Scientist: A methionine sits in the middle of a mostly helical site, with leucines nearby and charged residues toward the edges. It belongs to our target, a signal transduction histidine kinase dimerisation/phosphoacceptor domain-containing protein from Alienimonas, possibly just one domain of it. The binder is a nanobody, numbered sequentially along its chain.

The target sequence is: MSLPPASPDPDRLRQLGHDVKTYLGIVTMGLELLPALRDDPAQFDAMLAEIRSEGIAPLRELVAELAGDAAA

The starting nanobody is: QVQLVESGGGLVQAGGSLRLSCAASGFISEFSYTHWYRQAPGKEREWVAAISYDGRSTHYADSVKGRFTISRDNAKNTVYLQMNSLKPEDTAVYYCNVAELNEDLTVEHYWGQGTQVTVSA

A model of the two together, with the target as the first chain:
């Protein structure tokens, strides 16, 4: 993605906002659940993996795209 | 503002089944999570199950895995807990909880009043 144009696609902006909230929601809600799973190591590890793969990793990729576009 | 009403509780014999419902009034966002908790007399409230808004992420306490199934019908704004192979130790008041993600990324919790489940030996 290049630098955002002067009038970026409104659908892209809405999708970006929803994606950020989705990934942050997954991280936030997953972290709230972890204490309930502390005595079940398999589920605890599975929830932690889900937080990483479905929340943190997509957020990191999105941030990298935005930072790479700004650097360019 | 969200109000939650649980229903479907009752008295059953061990080995029986019940289906609990949590009907929400008001808006529940796609960023929410819904939980079931339960509290037996003289015990601390314990978490039972959780489901994401789109239904793709589900989690269960070890004590209920394989016996309970959480599901949702977003057209009816309702979350369900199917409870099979019930045991006397499942006797408790069951509470629905919706965790909403606010715009400032804090979490707000809404609770229902609870529904009694009693499992006789």
């Amino acid at each position: 993605m290049s630098l955002p144009p002067a009038s970026p696609d409104p659908d892209r902006l809405r999708q970006l906002g929803h994606d950020v909230k989705t990934y942050l929601g997954i991280v936030t809600m997953g972290l709230e659940l972890l204490p309930a799973l502390r005595d079940d190591p398999a589920q605890f590890d599975a929830m932690l993996a889900e937080i990483r793969s479905e929340g943190i990793a997509p957020l990191r990729e999105l941030v990298a795209e935005l930072a790479g576009d700004a650097a360019a | 503002q969200v109000q939650l009403v649980e229903s479907g509780g009752g008295l059953v014999q061990a080995g029986g089944s019940l289906r609990l419902s949590c009907a929400a009034s008001g808006f529940i966002s796609e960023f929410s999570y819904t939980h079931w908790y339960r509290q037996a007399p003289g015990k601390e409230r314990e978490w039972v199950a959780a489901i994401s808004y789109d239904g793709r992420s589900t989690h269960y306490a070890d004590s209920v895995k394989g016996r309970f199934t959480i599901s949702r019908d977003n057209a009816k704004n309702t979350v369900y807990l199917q409870m099979n192979s019930l045991k006397p130790e499942d006797t408790a008041v069951y509470y629905c909880n919706v965790a909403e993600l606010n715009e400032d990324l804090t979490v707000e919790h809404y609770w229902g009043q609870g529904t009694q489940v009693t499992v006789s030996a």

Colleague: That methionine is the target's M29, and the nanobody meets it with Y33, A99 and V107. Its CDR1 lies near the target's H18 and T22, its CDR3 runs from K21 to E32, and its framework and CDR2 cover L33, A36, L37 and M47. All structures and binding effects here come from computer prediction, with no laboratory measurement behind them.

Scientist: The first trial is Y33W+L101F+H109D, across CDR1 and CDR3. What happens?

Colleague: It is a predicted loss. Originally, Y33 rests against the target's M29, L101 against T28, and H109 hydrogen-bonds to E32. The variant has no reliable placement, so its contacts are unknown. Larger rings might crowd the helix and aspartate might repel E32, but these effects can't be separated.

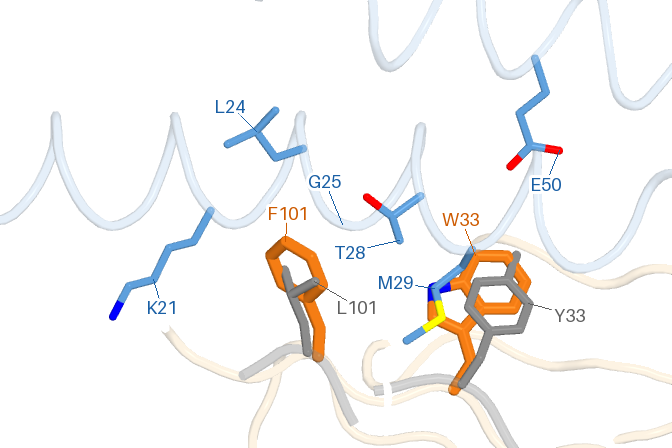
L101F and Y33W near the target's T28 and M29, with old side chains gray, new ones orange and target residues blue. Throughout, dashed lines are the polar contacts of just the one model drawn; only those that persist from model to model count as bonds in the text.

Scientist: What about F31H in CDR1?

Colleague: The computed outcome is essentially unchanged. Phenylalanine lies against the target's K21 and T22. Histidine keeps those contacts, reaches G25 and hydrogen-bonds to the K21 backbone. Elsewhere, the binder's Y33 gains the target's L33 while A99 loses M29. The changes may cancel, and the starting design stays.

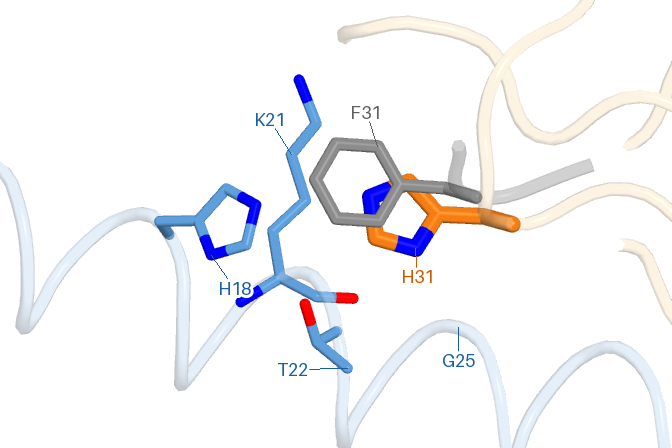
F31H beside the target's K21, T22 and G25.

Scientist: And L101Y in CDR3?

Colleague: That is computed to be unfavorable. Leucine sits against the target's T28, whereas the tyrosine variant can't be positioned with confidence. A long, rigid ring may fit poorly against the helix there.

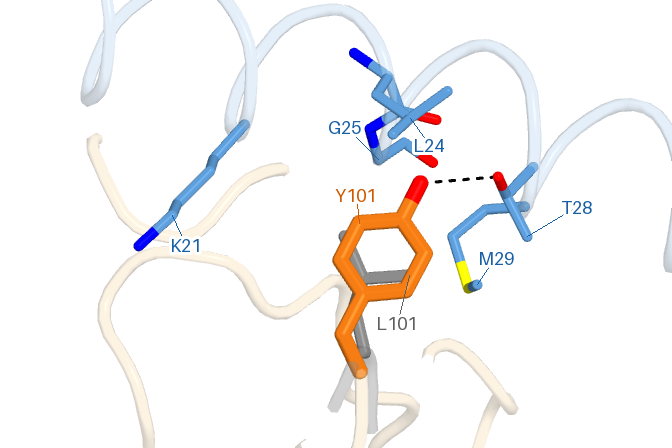
L101Y with the target's L24, G25 and T28.

Scientist: How does E103Q+L105H+V107I fare, all in CDR3?

Colleague: The modelled interface deteriorates. Beforehand, E103 forms a salt bridge with the target's K21, L105 contacts L24, and V107 contacts M29 and E32. Glutamine removes a charge, histidine adds polarity and isoleucine adds bulk. The resulting pose is uncertain, and no single cause stands out.

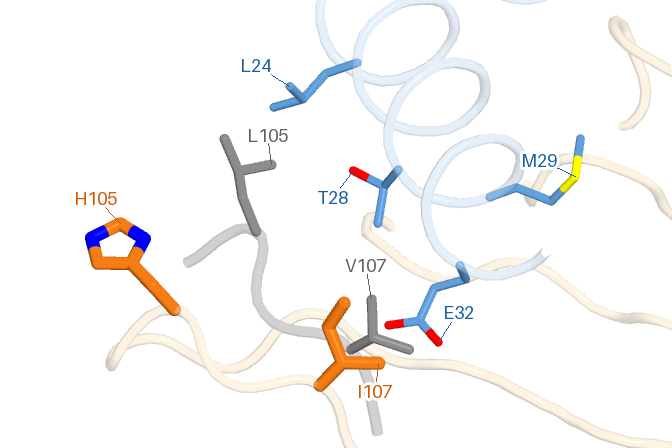
V107I and L105H near the target's L24, M29 and E32.

Scientist: What does A99L+V107A+H109N do in that loop?

Colleague: It gives a predicted loss. A99 and V107 share the target's M29, and H109 bonds to E32. Shifting bulk from position 107 to 99 could disturb the fit around the methionine, and asparagine might not reach E32, but there is no dependable pose to check.

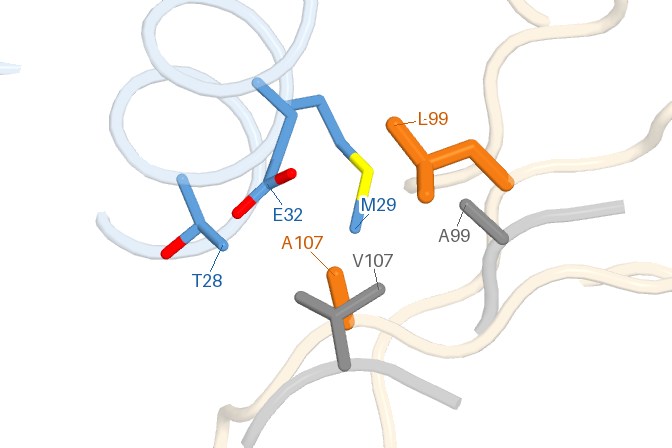
V107A and A99L beside the target's T28, M29 and E32.

Scientist: And A99K alone?

Colleague: No clear change is predicted. Lysine keeps alanine's contact with the target's M29 and extends to E32, though without a salt bridge. Meanwhile the binder's V107 and H109 both lose E32, which looks like an even trade. The substitution isn't kept.

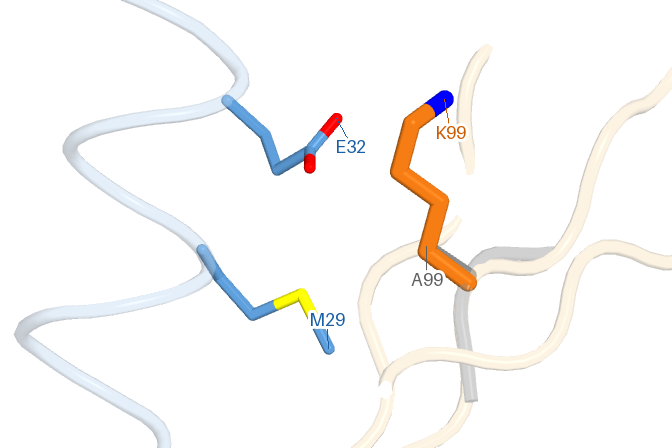
A99K with the target's M29 and E32.

Scientist: What about F31N in CDR1?

Colleague: That is computed to be about neutral. Phenylalanine's contact with the target's K21 and T22 gives way to glancing contact with those residues, G25 and M29, and the binder's A99 loses M29. The ring seems dispensable, but asparagine offers no advantage and isn't retained.

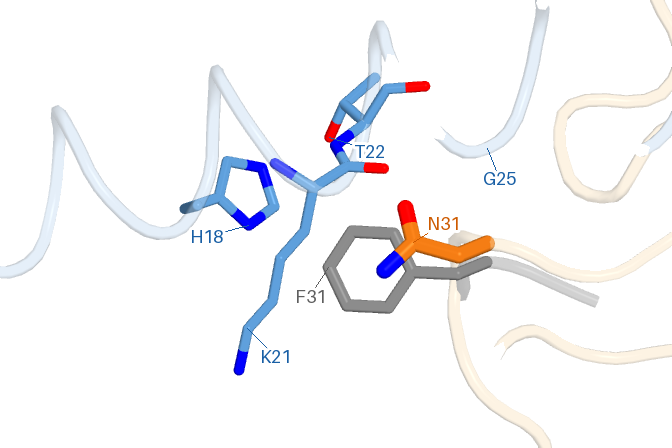
F31N near the target's K21, T22 and G25.

Scientist: How about A50D in CDR2?

Colleague: The modelled interface deteriorates. The binder's alanine only grazes the target's L33, and the aspartate variant has no trustworthy pose. Burying a charge beside leucine is a plausible cost, since the carboxylate would give up water without finding a partner.

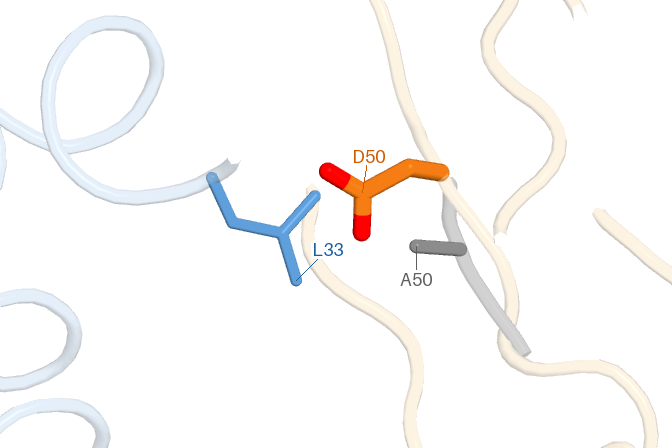
A50D next to the target's L33.

Scientist: What comes of H59L+A99G+L105T, in CDR2 and CDR3?

Colleague: A predicted loss. H59 starts against the target's L33 and M47, A99 against M29 and L105 against L24. Glycine and threonine offer less nonpolar surface, and leucine lacks histidine's polar ring. With the placement unresolved, any of these could be responsible.

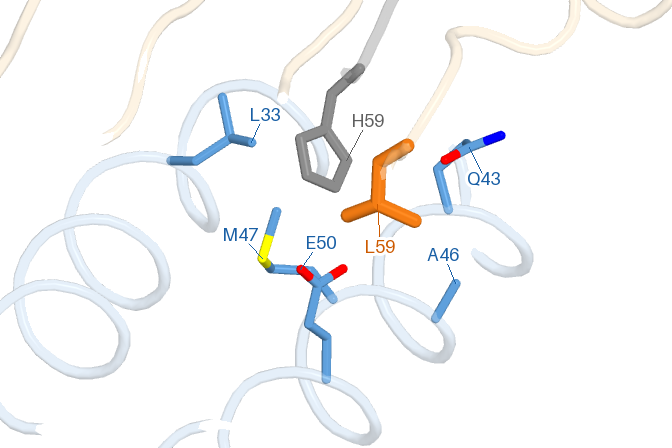
H59L among the target's L33, Q43 and M47.

Scientist: And H59E by itself?

Colleague: That is computed to be strongly unfavorable, and no convincing pose emerges. Histidine lies against the target's hydrophobic L33 and M47. Glutamate would bring a negative charge to that patch, with the target's E50 nearby, so burial and repulsion are both possible explanations.

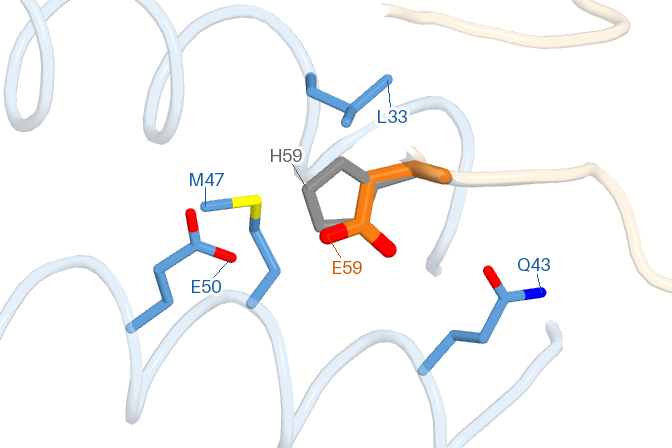
H59E, with the variant overlaid on the earlier design's pose, near the target's L33, M47 and E50.

Scientist: What about L105E+V107Y+H109Y in CDR3?

Colleague: The predicted loss is large. The original residues meet the target's L24, M29 and E32. This combination puts an acid where leucine met leucine and adds bulky rings along the helix. Either could hurt, but the pose is too uncertain to say which does.

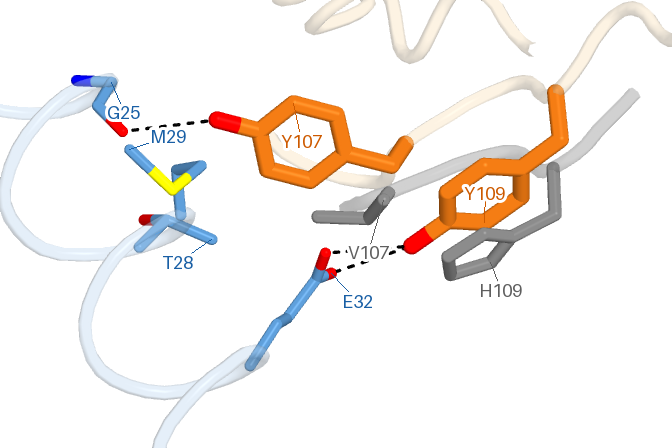
V107Y and H109Y beside the target's T28, M29 and E32.

Scientist: How does L101N do in CDR3?

Colleague: The modelled interface deteriorates, with no secure placement to show what replaces leucine's contact with the target's T28. Since both a larger aromatic residue and a small polar one are unfavorable here, I infer that leucine's shape and nonpolar character both matter.

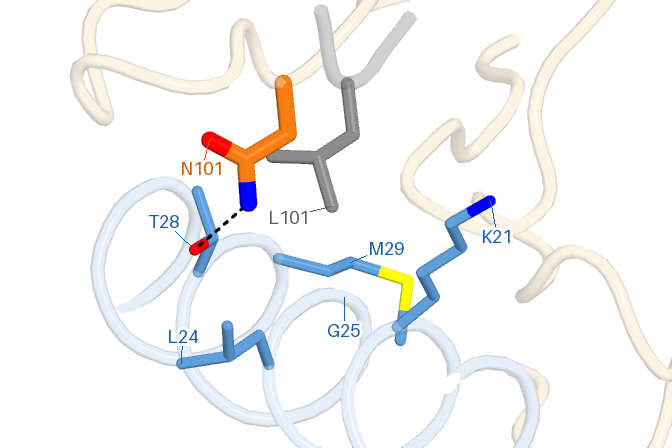
L101N with the target's L24, G25 and T28.

Scientist: And E30N+Y33H+L105V, in CDR1 and CDR3?

Colleague: This is computed to be unfavorable. Before the change, the binder's E30 hydrogen-bonds to the target's H18, Y33 contacts M29 and L105 contacts L24. Each replacement is shorter and might fall short of its partner, although the unreliable pose leaves that open. The starting nanobody remains the best design so far.

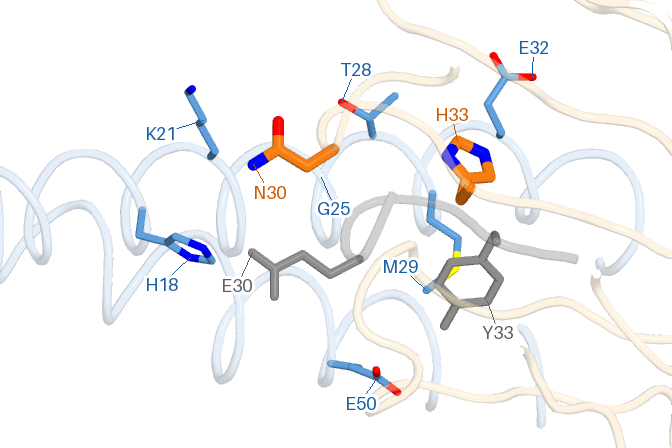
Y33H and E30N near the target's H18 and M29.

Scientist: What does F31S do in CDR1?

Colleague: It brings a large predicted gain and becomes the best design so far. Where phenylalanine touches the target's K21 and T22, serine nestles against T22, G25 and I26. The binder's Y33 now also reaches the target's L33 and M47 and hydrogen-bonds to E50. In exchange, the binder's E30 loses H18, A99 loses M29 and V107 loses E32.

Glycine has no side chain, so the target's G25 leaves room for a close approach. Serine may be small enough to use that room, whereas histidine and asparagine, both larger, bring no predicted benefit.

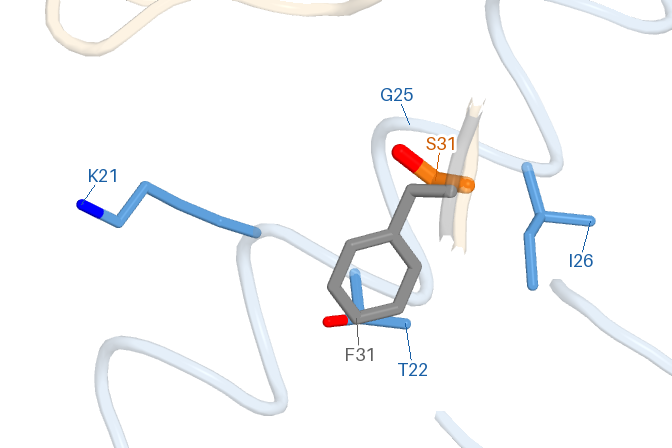
F31S, with the phenylalanine binder overlaid on the serine variant's pose, beside the target's T22, G25 and I26.

Scientist: From that design, what about S31F+E100Q+H109D?

Colleague: The modelled interface deteriorates sharply, so the F31S design stays. Phenylalanine keeps the target's T22 and G25 but misses I26. In CDR3, position 100 skims M29 either way, while D109 replaces the hydrogen bond to E32 with a like charge nearby. The binder's Y33 loses M47 and E50, and its W47 loses L33, although H59 gains contact with Q43. Restored bulk and charge repulsion are both plausible causes, but this trial isolates neither.

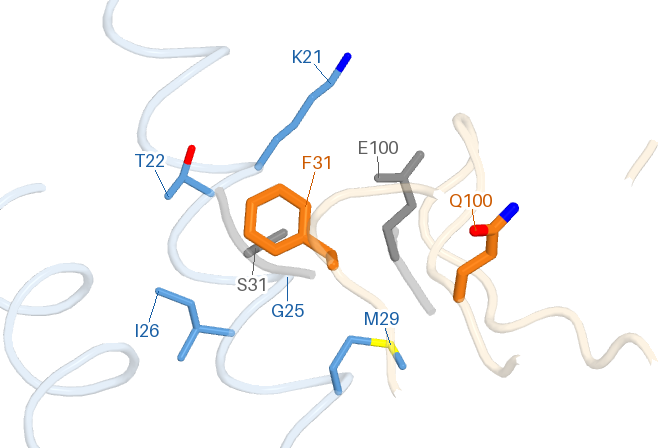
S31F and E100Q near the target's T22, G25, I26 and M29.

Scientist: And T58V+E100Q+N102G, in CDR2 and CDR3?

Colleague: That is computed to be favorable, and all three join the best design so far. Before and after, position 58 only brushes the target's Q43, position 100 only brushes M29, and position 102 makes no consistent contact. Elsewhere, the binder's E30 regains its hydrogen bond to H18 and settles against T22. The substituted residues' own contacts don't explain the result. Loop shape or the removed charge might, but no substitution can take individual credit.

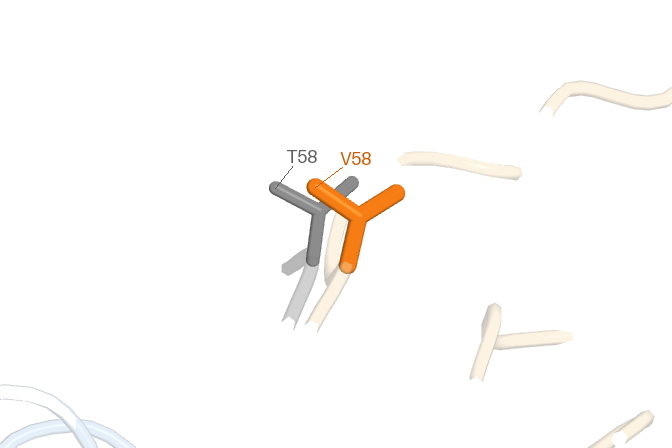
T58V, with no target residue near enough to be drawn.

Scientist: What happens with Y33E in CDR1?

Colleague: There is a predicted loss. Tyrosine spans the target's M29, L33 and M47 and hydrogen-bonds to E50, while glutamate keeps only M29. It is shorter and shares E50's charge, which probably makes it a poor match for this stretch.

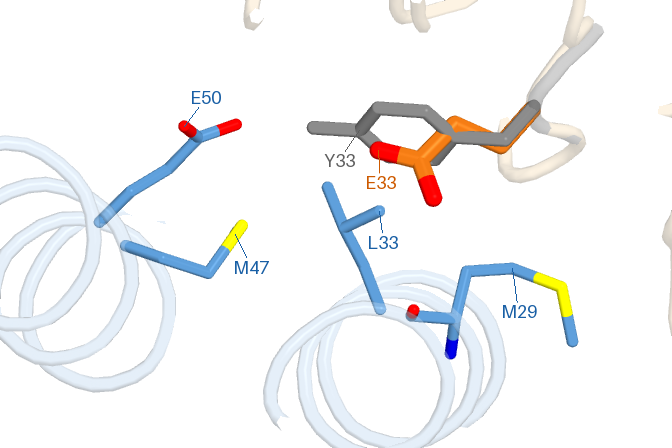
Y33E among the target's M29, L33, M47 and E50.

Scientist: And Y33R?

Colleague: The modelled interface improves, making this the best design so far. Arginine keeps the target's M29 and M47, gives up L33, and turns tyrosine's hydrogen bond with E50 into a salt bridge. The binder's H59 loses a hydrogen bond to Q43. Arginine's long stem can lie along the methionines while its positive tip meets the acid. Together with the glutamate result, this suggests that reach and complementary charge both count.

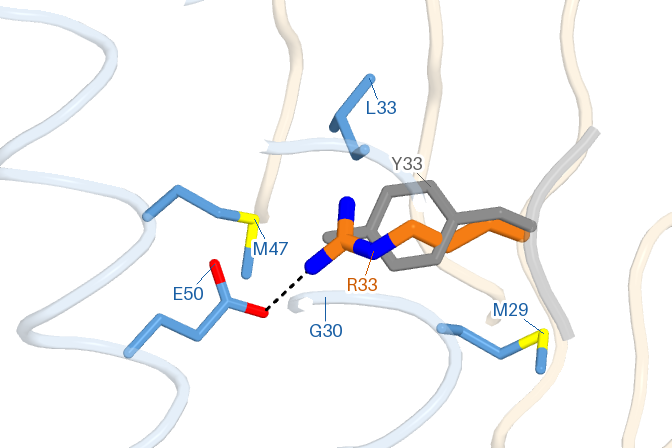
Y33R with the target's M29, M47 and E50.

Scientist: What about S52N in CDR2?

Colleague: The prediction stays about level. Serine has no persistent target contact, and asparagine just grazes the target's E50. The binder's R33 picks up L33, and H59 swaps its packing against Q43 for a hydrogen bond. These shifts bring no clear advantage, so serine stays.

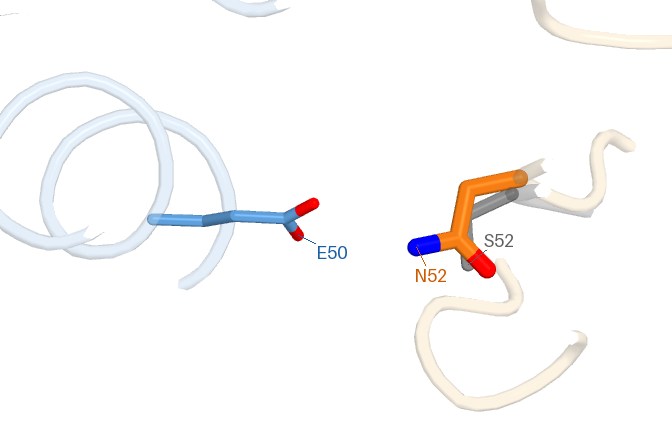
S52N near the target's E50.

Scientist: Which design comes out best overall?

Colleague: The one with F31S+Y33R+T58V+E100Q+N102G. It shows a large predicted gain over the start, with a confidently modelled interface.

Its sequence is: QVQLVESGGGLVQAGGSLRLSCAASGFISESSRTHWYRQAPGKEREWVAAISYDGRSVHYADSVKGRFTISRDNAKNTVYLQMNSLKPEDTAVYYCNVAQLGEDLTVEHYWGQGTQVTVSA

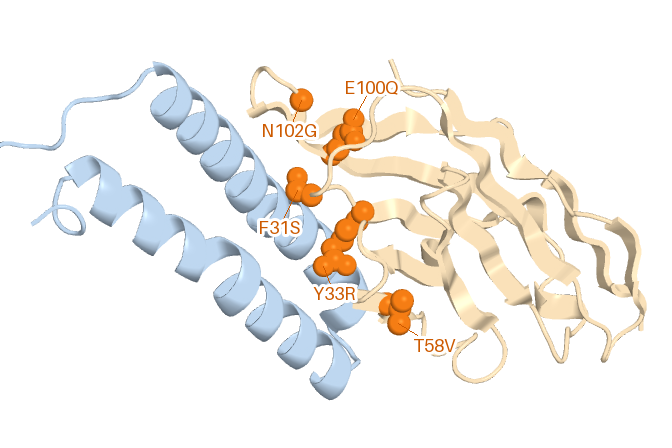
The whole final complex, with the target pale blue, the binder pale orange and side chains that differ from the start as orange spheres.

Scientist: So what does this target want from a binder?

Colleague: The predictions most clearly favor a small residue at binder position 31, with serine fitting against the target's T22, G25 and I26, and a long, positive one at 33, with arginine crossing M29 and M47 to reach E50.

Around those, they favor keeping the nonpolar contacts. The binder's W47, A50 and H59 cover the target's L33 and its neighbors, L101 and L105 meet L24, and V107 meets M29. Polar pairs complete the modelled interface: the binder's E30 with H18 and T22, S57 with E50, the Y60 backbone with Q43, K65 with D40, E103 with K21, and H109 with E32. These pairs aren't individually tested, and the binder's D62 remains close to the like-charged D40.

The predictions disfavor acids at binder positions 33, 50 and 59, and tyrosine or asparagine in place of L101. An acid at 109 and extra bulk at 107 also look risky, though that evidence comes only from combined substitutions.